Stepwise changes to a minibinder against a Desulfonauticus response regulator receiver domain

The starting design was an 88-residue minibinder that lay with two helices against its target, a response regulator receiver domain-containing protein from Desulfonauticus. All structures here were modelled, and every statement about binding is a prediction drawn from the computed interface, not a measurement.

Target sequence: MIISTILIVDDEKDYLSALAERLELRGYLCLKSINGEQAIKIIKEKKPDLVLLDLKMPGISGIEVLKWIYENHPNLPVFIITGHGSTKEKELCLELGAKEYLNKPVDFQKLLQKIRELE

Starting design: SSERLRRAQELERELKVKIAPLIAQLKALRARIFYYRRKKKAAGGGGEAERSARIIAELTAAYDAVATKYFVLMELRFRAIDEIRELQ

Modelled complex:
Amino acid sequence: MIISTILIVDDEKDYLSALAERLELRGYLCLKSINGEQAIKIIKEKKPDLVLLDLKMPGISGIEVLKWIYENHPNLPVFIITGHGSTKEKELCLELGAKEYLNKPVDFQKLLQKIRELE
Amino acid sequence: SSERLRRAQELERELKVKIAPLIAQLKALRARIFYYRRKKKAAGGGGEAERSARIIAELTAAYDAVATKYFVLMELRFRAIDEIRELQ
Repeated sequence: MIISTILIVDDEKDYLSALAERLELRGYLCLKSINGEQAIKIIKEKKPDLVLLDLKMPGISGIEVLKWIYENHPNLPVFIITGHGSTKEKELCLELGAKEYLNKPVDFQKLLQKIRELE
Repeated sequence: SSERLRRAQELERELKVKIAPLIAQLKALRARIFYYRRKKKAAGGGGEAERSARIIAELTAAYDAVATKYFVLMELRFRAIDEIRELQ
């Protein structure tokens, strides 16, 4: 599998932009979404190769987005990136097909390693 | 309590002040990286392209160092914001 386009979903714009920039410096094309509703629209229209998904967002939650991906795009890898996950939330995310579950602040080298493991 | 709320609000404000110059540094480094990327592309190859590539590598390392500090401070700021929301 080749990972070229990454969708990053997080409701904090500066955080989202900084993470996207780090990945773009490594040769990825980043799509950015500030909420779950926009994320679903982008997935349908742009078909990214990977989704980096925050769980805690206003509106529909990251778990709801993950469930939608699991049901509609089961081959789309999703990494969960969150600062507030419980053991129960982690277990549910993995059950719903999340490929990785990473705590904030994300170790960027670990993130890159996990992306390369998909390839 | 009102003292916990006041401390959390003060911390959030202090972190915001510390984060602002890091955002400015990241934007400035990004602009320089894009400049040398365009310069490298325009050169097409050879010594100027190789020099631009070395400068891009140096700027990327600087970007990563600032970004690492930025992400740590932002996580602390998010925790302070969450505490404020809990106490309000």

The binder's second helix made most of the contacts, running along the target helix from Asp14 to Arg26. Binder Tyr63, Ala67, Tyr70 and Phe71 covered that helix, and Asp64 paired with target Arg22 and Arg26. Farther along, binder Met74, Glu75, Phe78 and Asp82 reached target loops around Glu12, Lys56, His84 and Lys104. From the first helix, Arg30 paired with target Glu21 and Ile33 touched target Leu25. Each step made one change to the incumbent, the best design so far, and was judged against it.

The first step was E75L, at a glutamate that rested against target Lys104 and Pro105. Predicted binding was reduced, and the model found no reliable placement for the binder. An acid may suit the neighbourhood of that lysine better than leucine does.

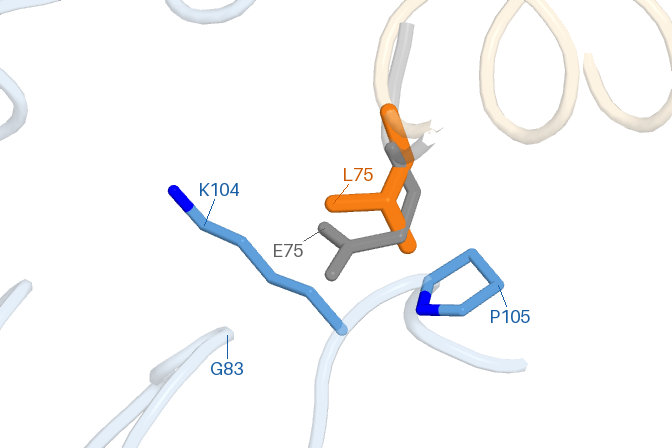
E75L near target Gly83, Lys104 and Pro105, with the old side chain in gray, the new one in orange and target residues in blue. Throughout, dashed lines are the polar contacts of just the one model drawn; a bond that most other predictions lack is treated as absent in the text.

Y70F removed the hydroxyl from a tyrosine that lay against target Tyr15 and Ala18 and hydrogen-bonded to the Tyr15 backbone. Computed binding went up sharply, and this became the incumbent. Phe70 kept both neighbours and added target Asp14. Elsewhere, binder Tyr63 gained a hydrogen bond to target Glu21 and Arg37 one to the Leu25 backbone, while Thr60 left Leu25. The ring probably settled better without a polar tip to accommodate.

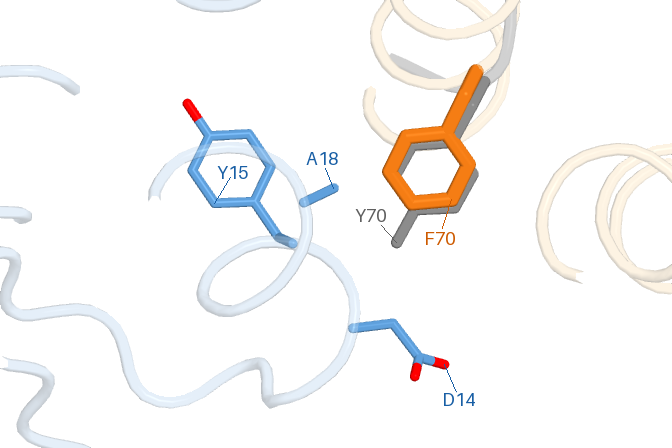
Y70F with target Asp14, Tyr15 and Ala18.

Next came D64W, replacing the aspartate that formed salt bridges with target Arg22 and Arg26. The variant was expected to be a much weaker binder and had no trustworthy docked structure. Tryptophan gave up the charge pairing, and its bulk may also have been hard to fit.

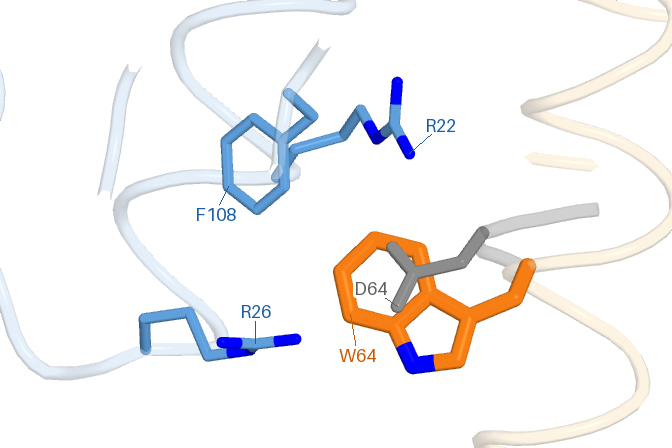
D64W with target Arg22, Arg26 and Phe108.

A67E put an acid in place of the alanine lying against target Arg22. By the model, it was far less likely to bind, and its position on the target became uncertain. Although glutamate can pair with arginine, there was probably too little room for it here.

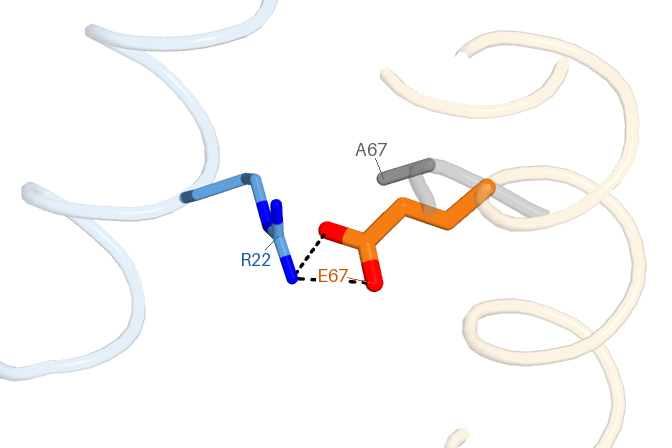
A67E beside target Arg22.

In R79L, the binder gave up an arginine that touched and hydrogen-bonded to target His84. Predicted binding was essentially unchanged, and the incumbent stayed. Leu79 made no consistent contact with the target, suggesting that the arginine's bond had contributed little.

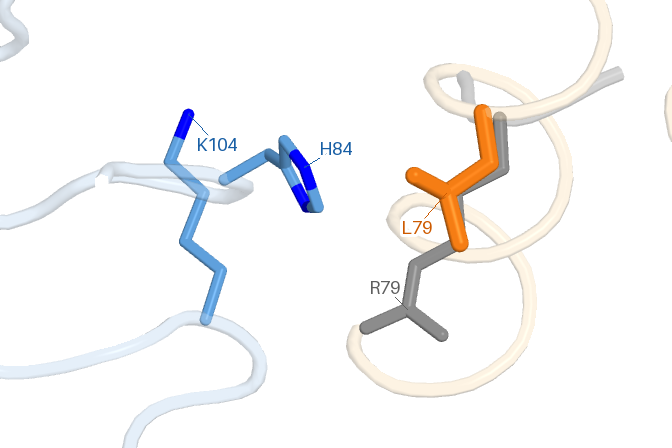
R79L near target His84 and Lys104.

F70I exchanged the ring on target Asp14, Tyr15 and Ala18 for a branched aliphatic side chain. Computed binding fell steeply, with no dependable binding mode. Hydrophobicity alone was evidently not enough; the patch seemed to need a flat ring like that of phenylalanine or, less favourably, tyrosine.

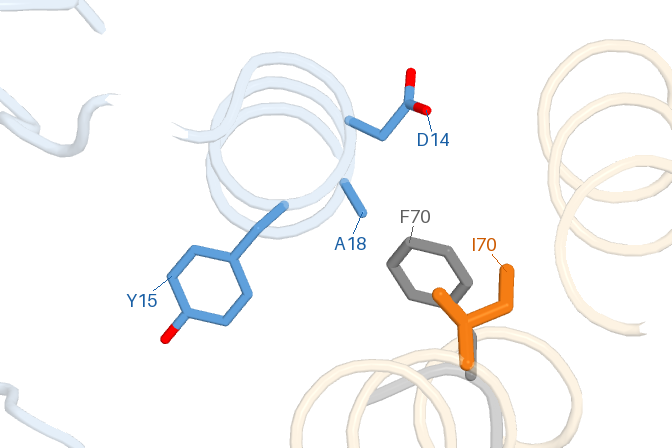
F70I with target Asp14, Tyr15 and Ala18.

On the first helix, I23E replaced an isoleucine that touched target Asp14. The result was inferior by the score. Glu23 set one negative charge beside another, and repulsion was the likely cost. Binder Phe70 also lost contact with Asp14, Arg30 lost its salt bridge to target Glu21, and Met74 shifted from target Glu12 to Asp14 and Tyr15.

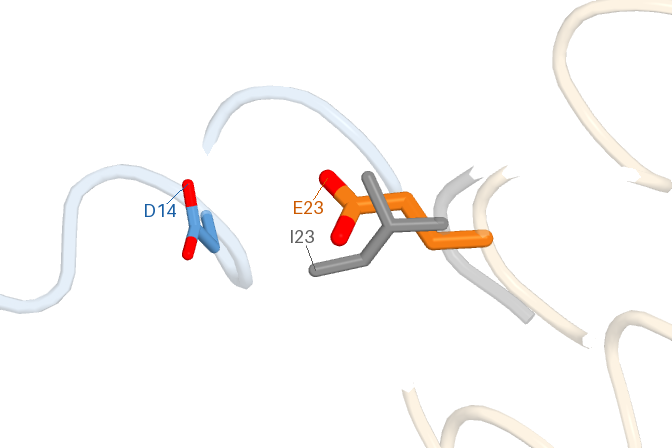
I23E beside target Asp14.

A67P returned to the alanine against target Arg22. Predicted binding was greatly reduced, and the model could not settle on a complex. Proline lacks the backbone hydrogen that a helix needs, so it may have distorted the main binding helix at a point of close approach.

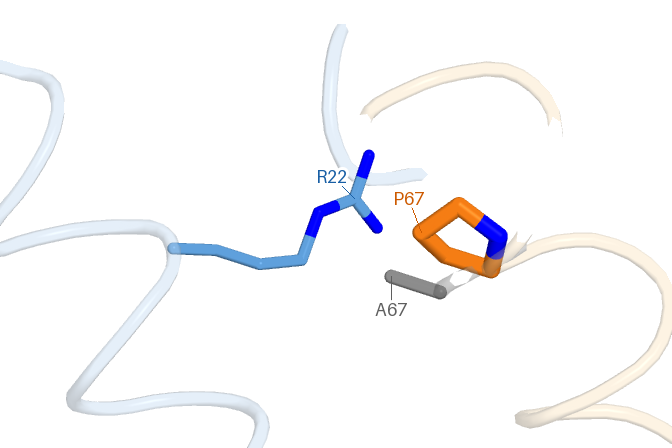
A67P beside target Arg22.

F71L shortened the phenylalanine that sat on target Tyr15, Ala18 and Leu19. This design was expected to bind far more weakly and could not be placed with confidence. Leucine presumably filled too little of that hydrophobic patch.

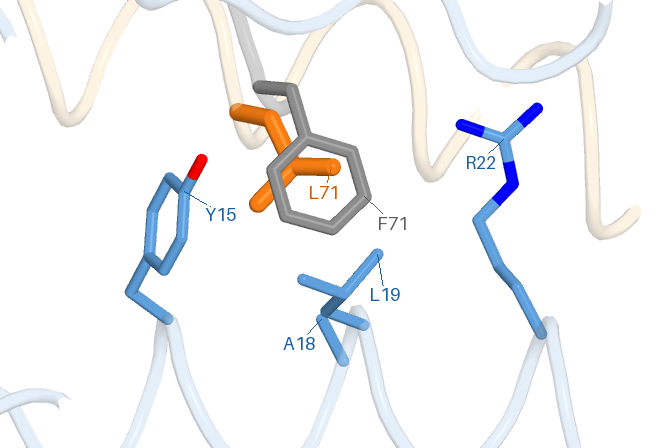
F71L with target Tyr15, Ala18, Leu19 and Arg22.

F78Y added a hydroxyl to the ring lying against target Glu12 and Tyr15. Computed binding stayed about level, so the change was not kept. Tyr78 hydrogen-bonded to Glu12 but no longer lay on Tyr15, and the gain and loss may have cancelled.

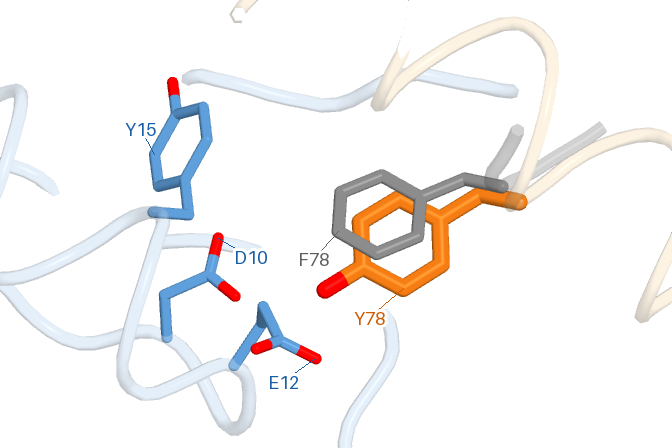
F78Y with target Asp10, Glu12 and Tyr15.

D64L tried a leucine in place of the aspartate paired with target Arg22 and Arg26. The design was less likely to bind, by the model. Leu64 only grazed Arg22, and binder Thr68 lost its hydrogen bond to that arginine. A new salt bridge from binder Arg77 to target Glu12 did not make up the difference. Together with the tryptophan result, this pointed to the negative charge as what mattered at position 64.

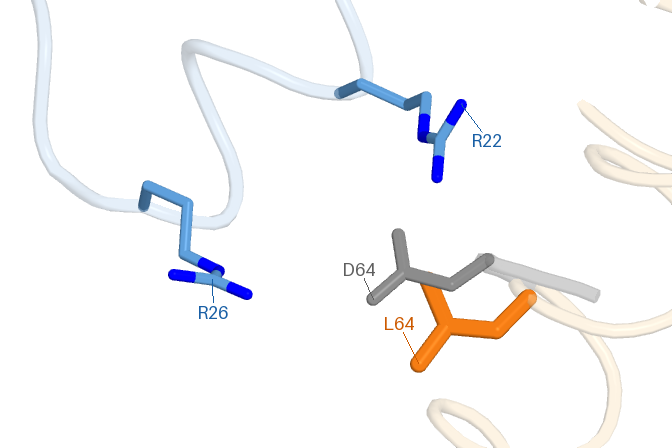
D64L with target Arg22 and Arg26.

A67R placed a long, basic side chain where alanine met target Arg22. Computed binding dropped heavily, and no convincing arrangement emerged. Like charges may have added to the trouble, but since acid, base and proline had all fared badly, the simplest reading was that the site needed a small, helix-friendly residue.

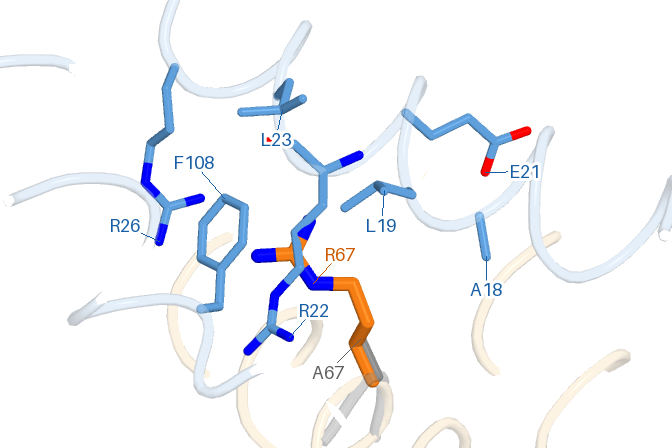
A67R laid onto the earlier design's pose, with nearby target residues including Ala18, Leu19, Glu21, Arg22 and Arg26.

F78R swapped the ring on target Glu12 and Tyr15 for an arginine. Predicted binding was greatly improved, and the variant became the incumbent. Arg78 formed salt bridges with target Asp11 and Glu12. Binder Met74 picked up target Asp14 and Tyr15, while Arg30 lost its salt bridge to Glu21. A positive charge apparently matched this acidic loop better than either neutral ring had.

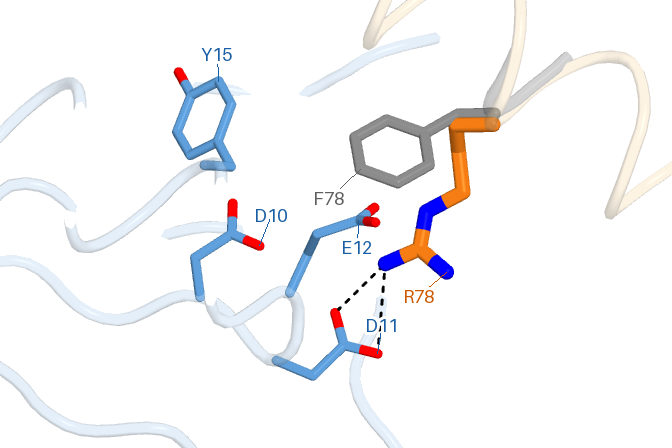
F78R with target Asp10, Asp11, Glu12 and Tyr15.

R30M then replaced an arginine that by now simply leaned on target Glu21. It was expected to be a stronger binder and took over as the incumbent, carrying Y70F and F78R with it. Met30 touched both Glu21 and Leu25 of the target. Binder Tyr63 gained packing against Glu21 and Phe70 against Tyr15, although Arg37, Asp64 and Thr68 lost hydrogen bonds to the target. With the arginine no longer in a salt bridge, a flexible nonpolar chain probably made better use of the space beside Leu25.

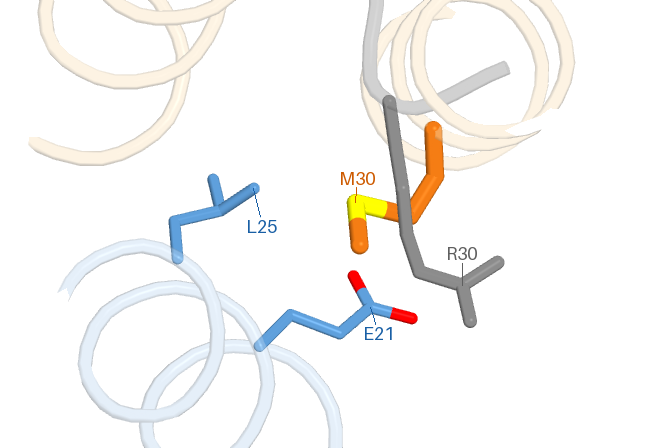
R30M with target Glu21 and Leu25.

I23Y put a tyrosine in place of the isoleucine touching target Asp14. Predicted binding was little changed, and the incumbent stood. Tyr23 hydrogen-bonded to target Asp14 and Ser17, and binder Lys27 reached Ser17 and Glu21, while Phe70 lost contact with Tyr15. The added contacts did not explain the flat result, though exposed polar bonds often gain little over bonds to water.

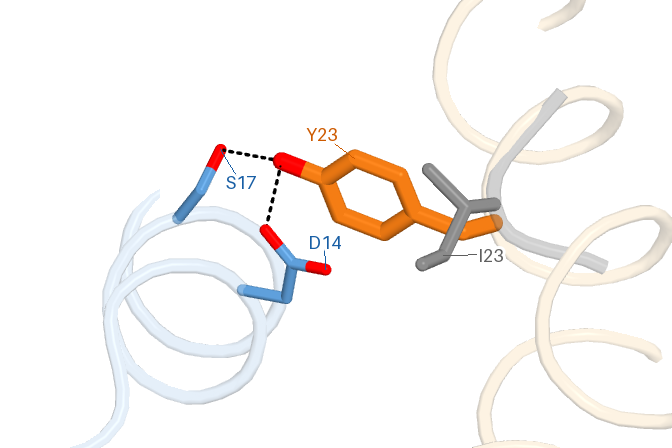
I23Y with target Asp14 and Ser17.

F71W enlarged the ring on target Tyr15, Ala18 and Leu19. Computed binding went down. Trp71 kept Tyr15 and Leu19 and reached target Arg22, Val106 and Phe108, but it left Ala18, and binder Tyr63 came off target Leu25. The larger ring may have disturbed the seating of the helix; phenylalanine seemed the best fit between leucine and tryptophan.

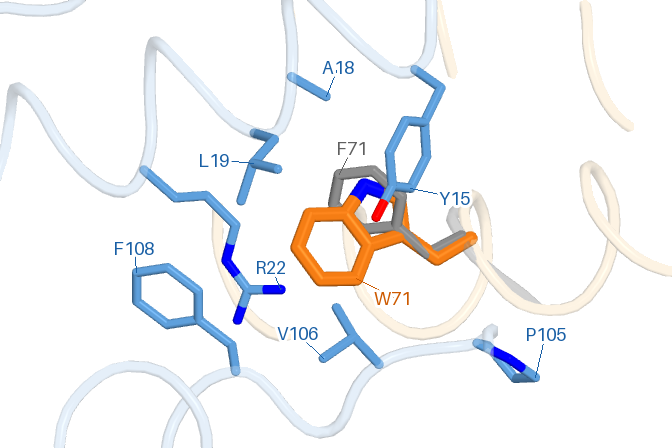
F71W with target Tyr15, Ala18, Leu19, Arg22, Val106 and Phe108.

R37L changed an arginine that only brushed target Glu24 and Leu25. The variant was about equal by the score and was not adopted. Leu37 had no lasting target contact, and binder Tyr63 lost its contact with Leu25. This edge position appeared to matter little.

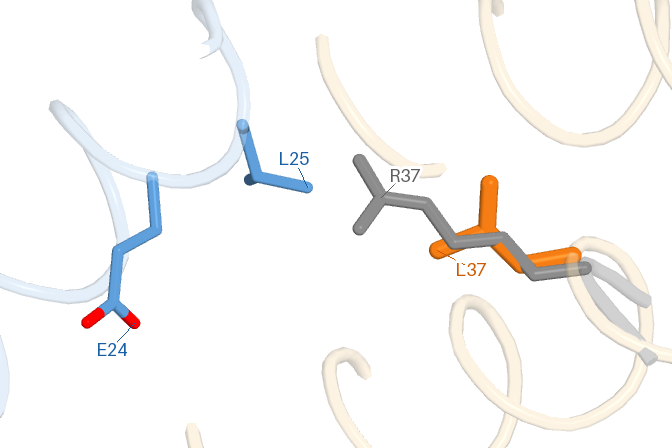
R37L near target Glu24 and Leu25.

The best design overall was R30M+Y70F+F78R. It was predicted to bind far better than the start, and its interface was modelled with confidence.

Final design: SSERLRRAQELERELKVKIAPLIAQLKALMARIFYYRRKKKAAGGGGEAERSARIIAELTAAYDAVATKFFVLMELRRRAIDEIRELQ

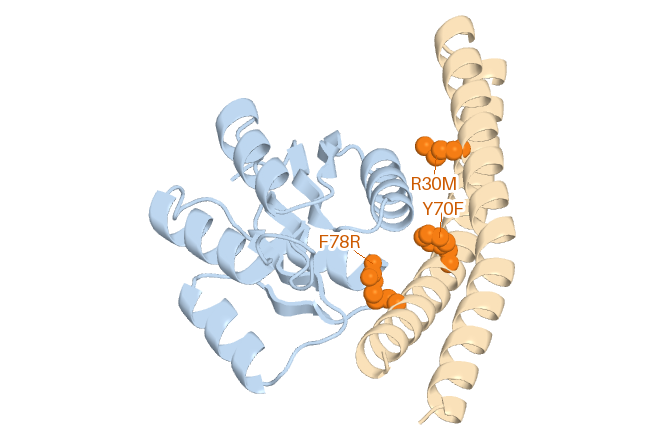
The final complex, with the target in pale blue, the binder in pale orange and the side chains that differ from the start as orange spheres.

For this target, the predictions favor a helix with a nonpolar centre and matched charges on either side. The centre calls for phenylalanine at binder positions 70 and 71, covering target Tyr15, Ala18 and Leu19, and a small alanine at 67 against target Arg22. On one side, binder Asp64 should face target Arg22 and Arg26; on the other, Arg78 should face target Asp11 and Glu12, with Glu75 kept near Lys104. Methionine is favored at binder position 30, where it joins Ile33 and Tyr63 around target Leu25, though those two were never varied.

The predictions argue against long side chains or proline at binder position 67, non-aromatic replacements at 70 or 71, tryptophan at 71, hydrophobic replacements for the acids at 64 and 75, and an acid at 23 beside target Asp14. Extra hydrogen bonds from tyrosine at 23 or 78 brought no computed gain, and the arginines at 37 and 79 could each give way to leucine at little predicted cost.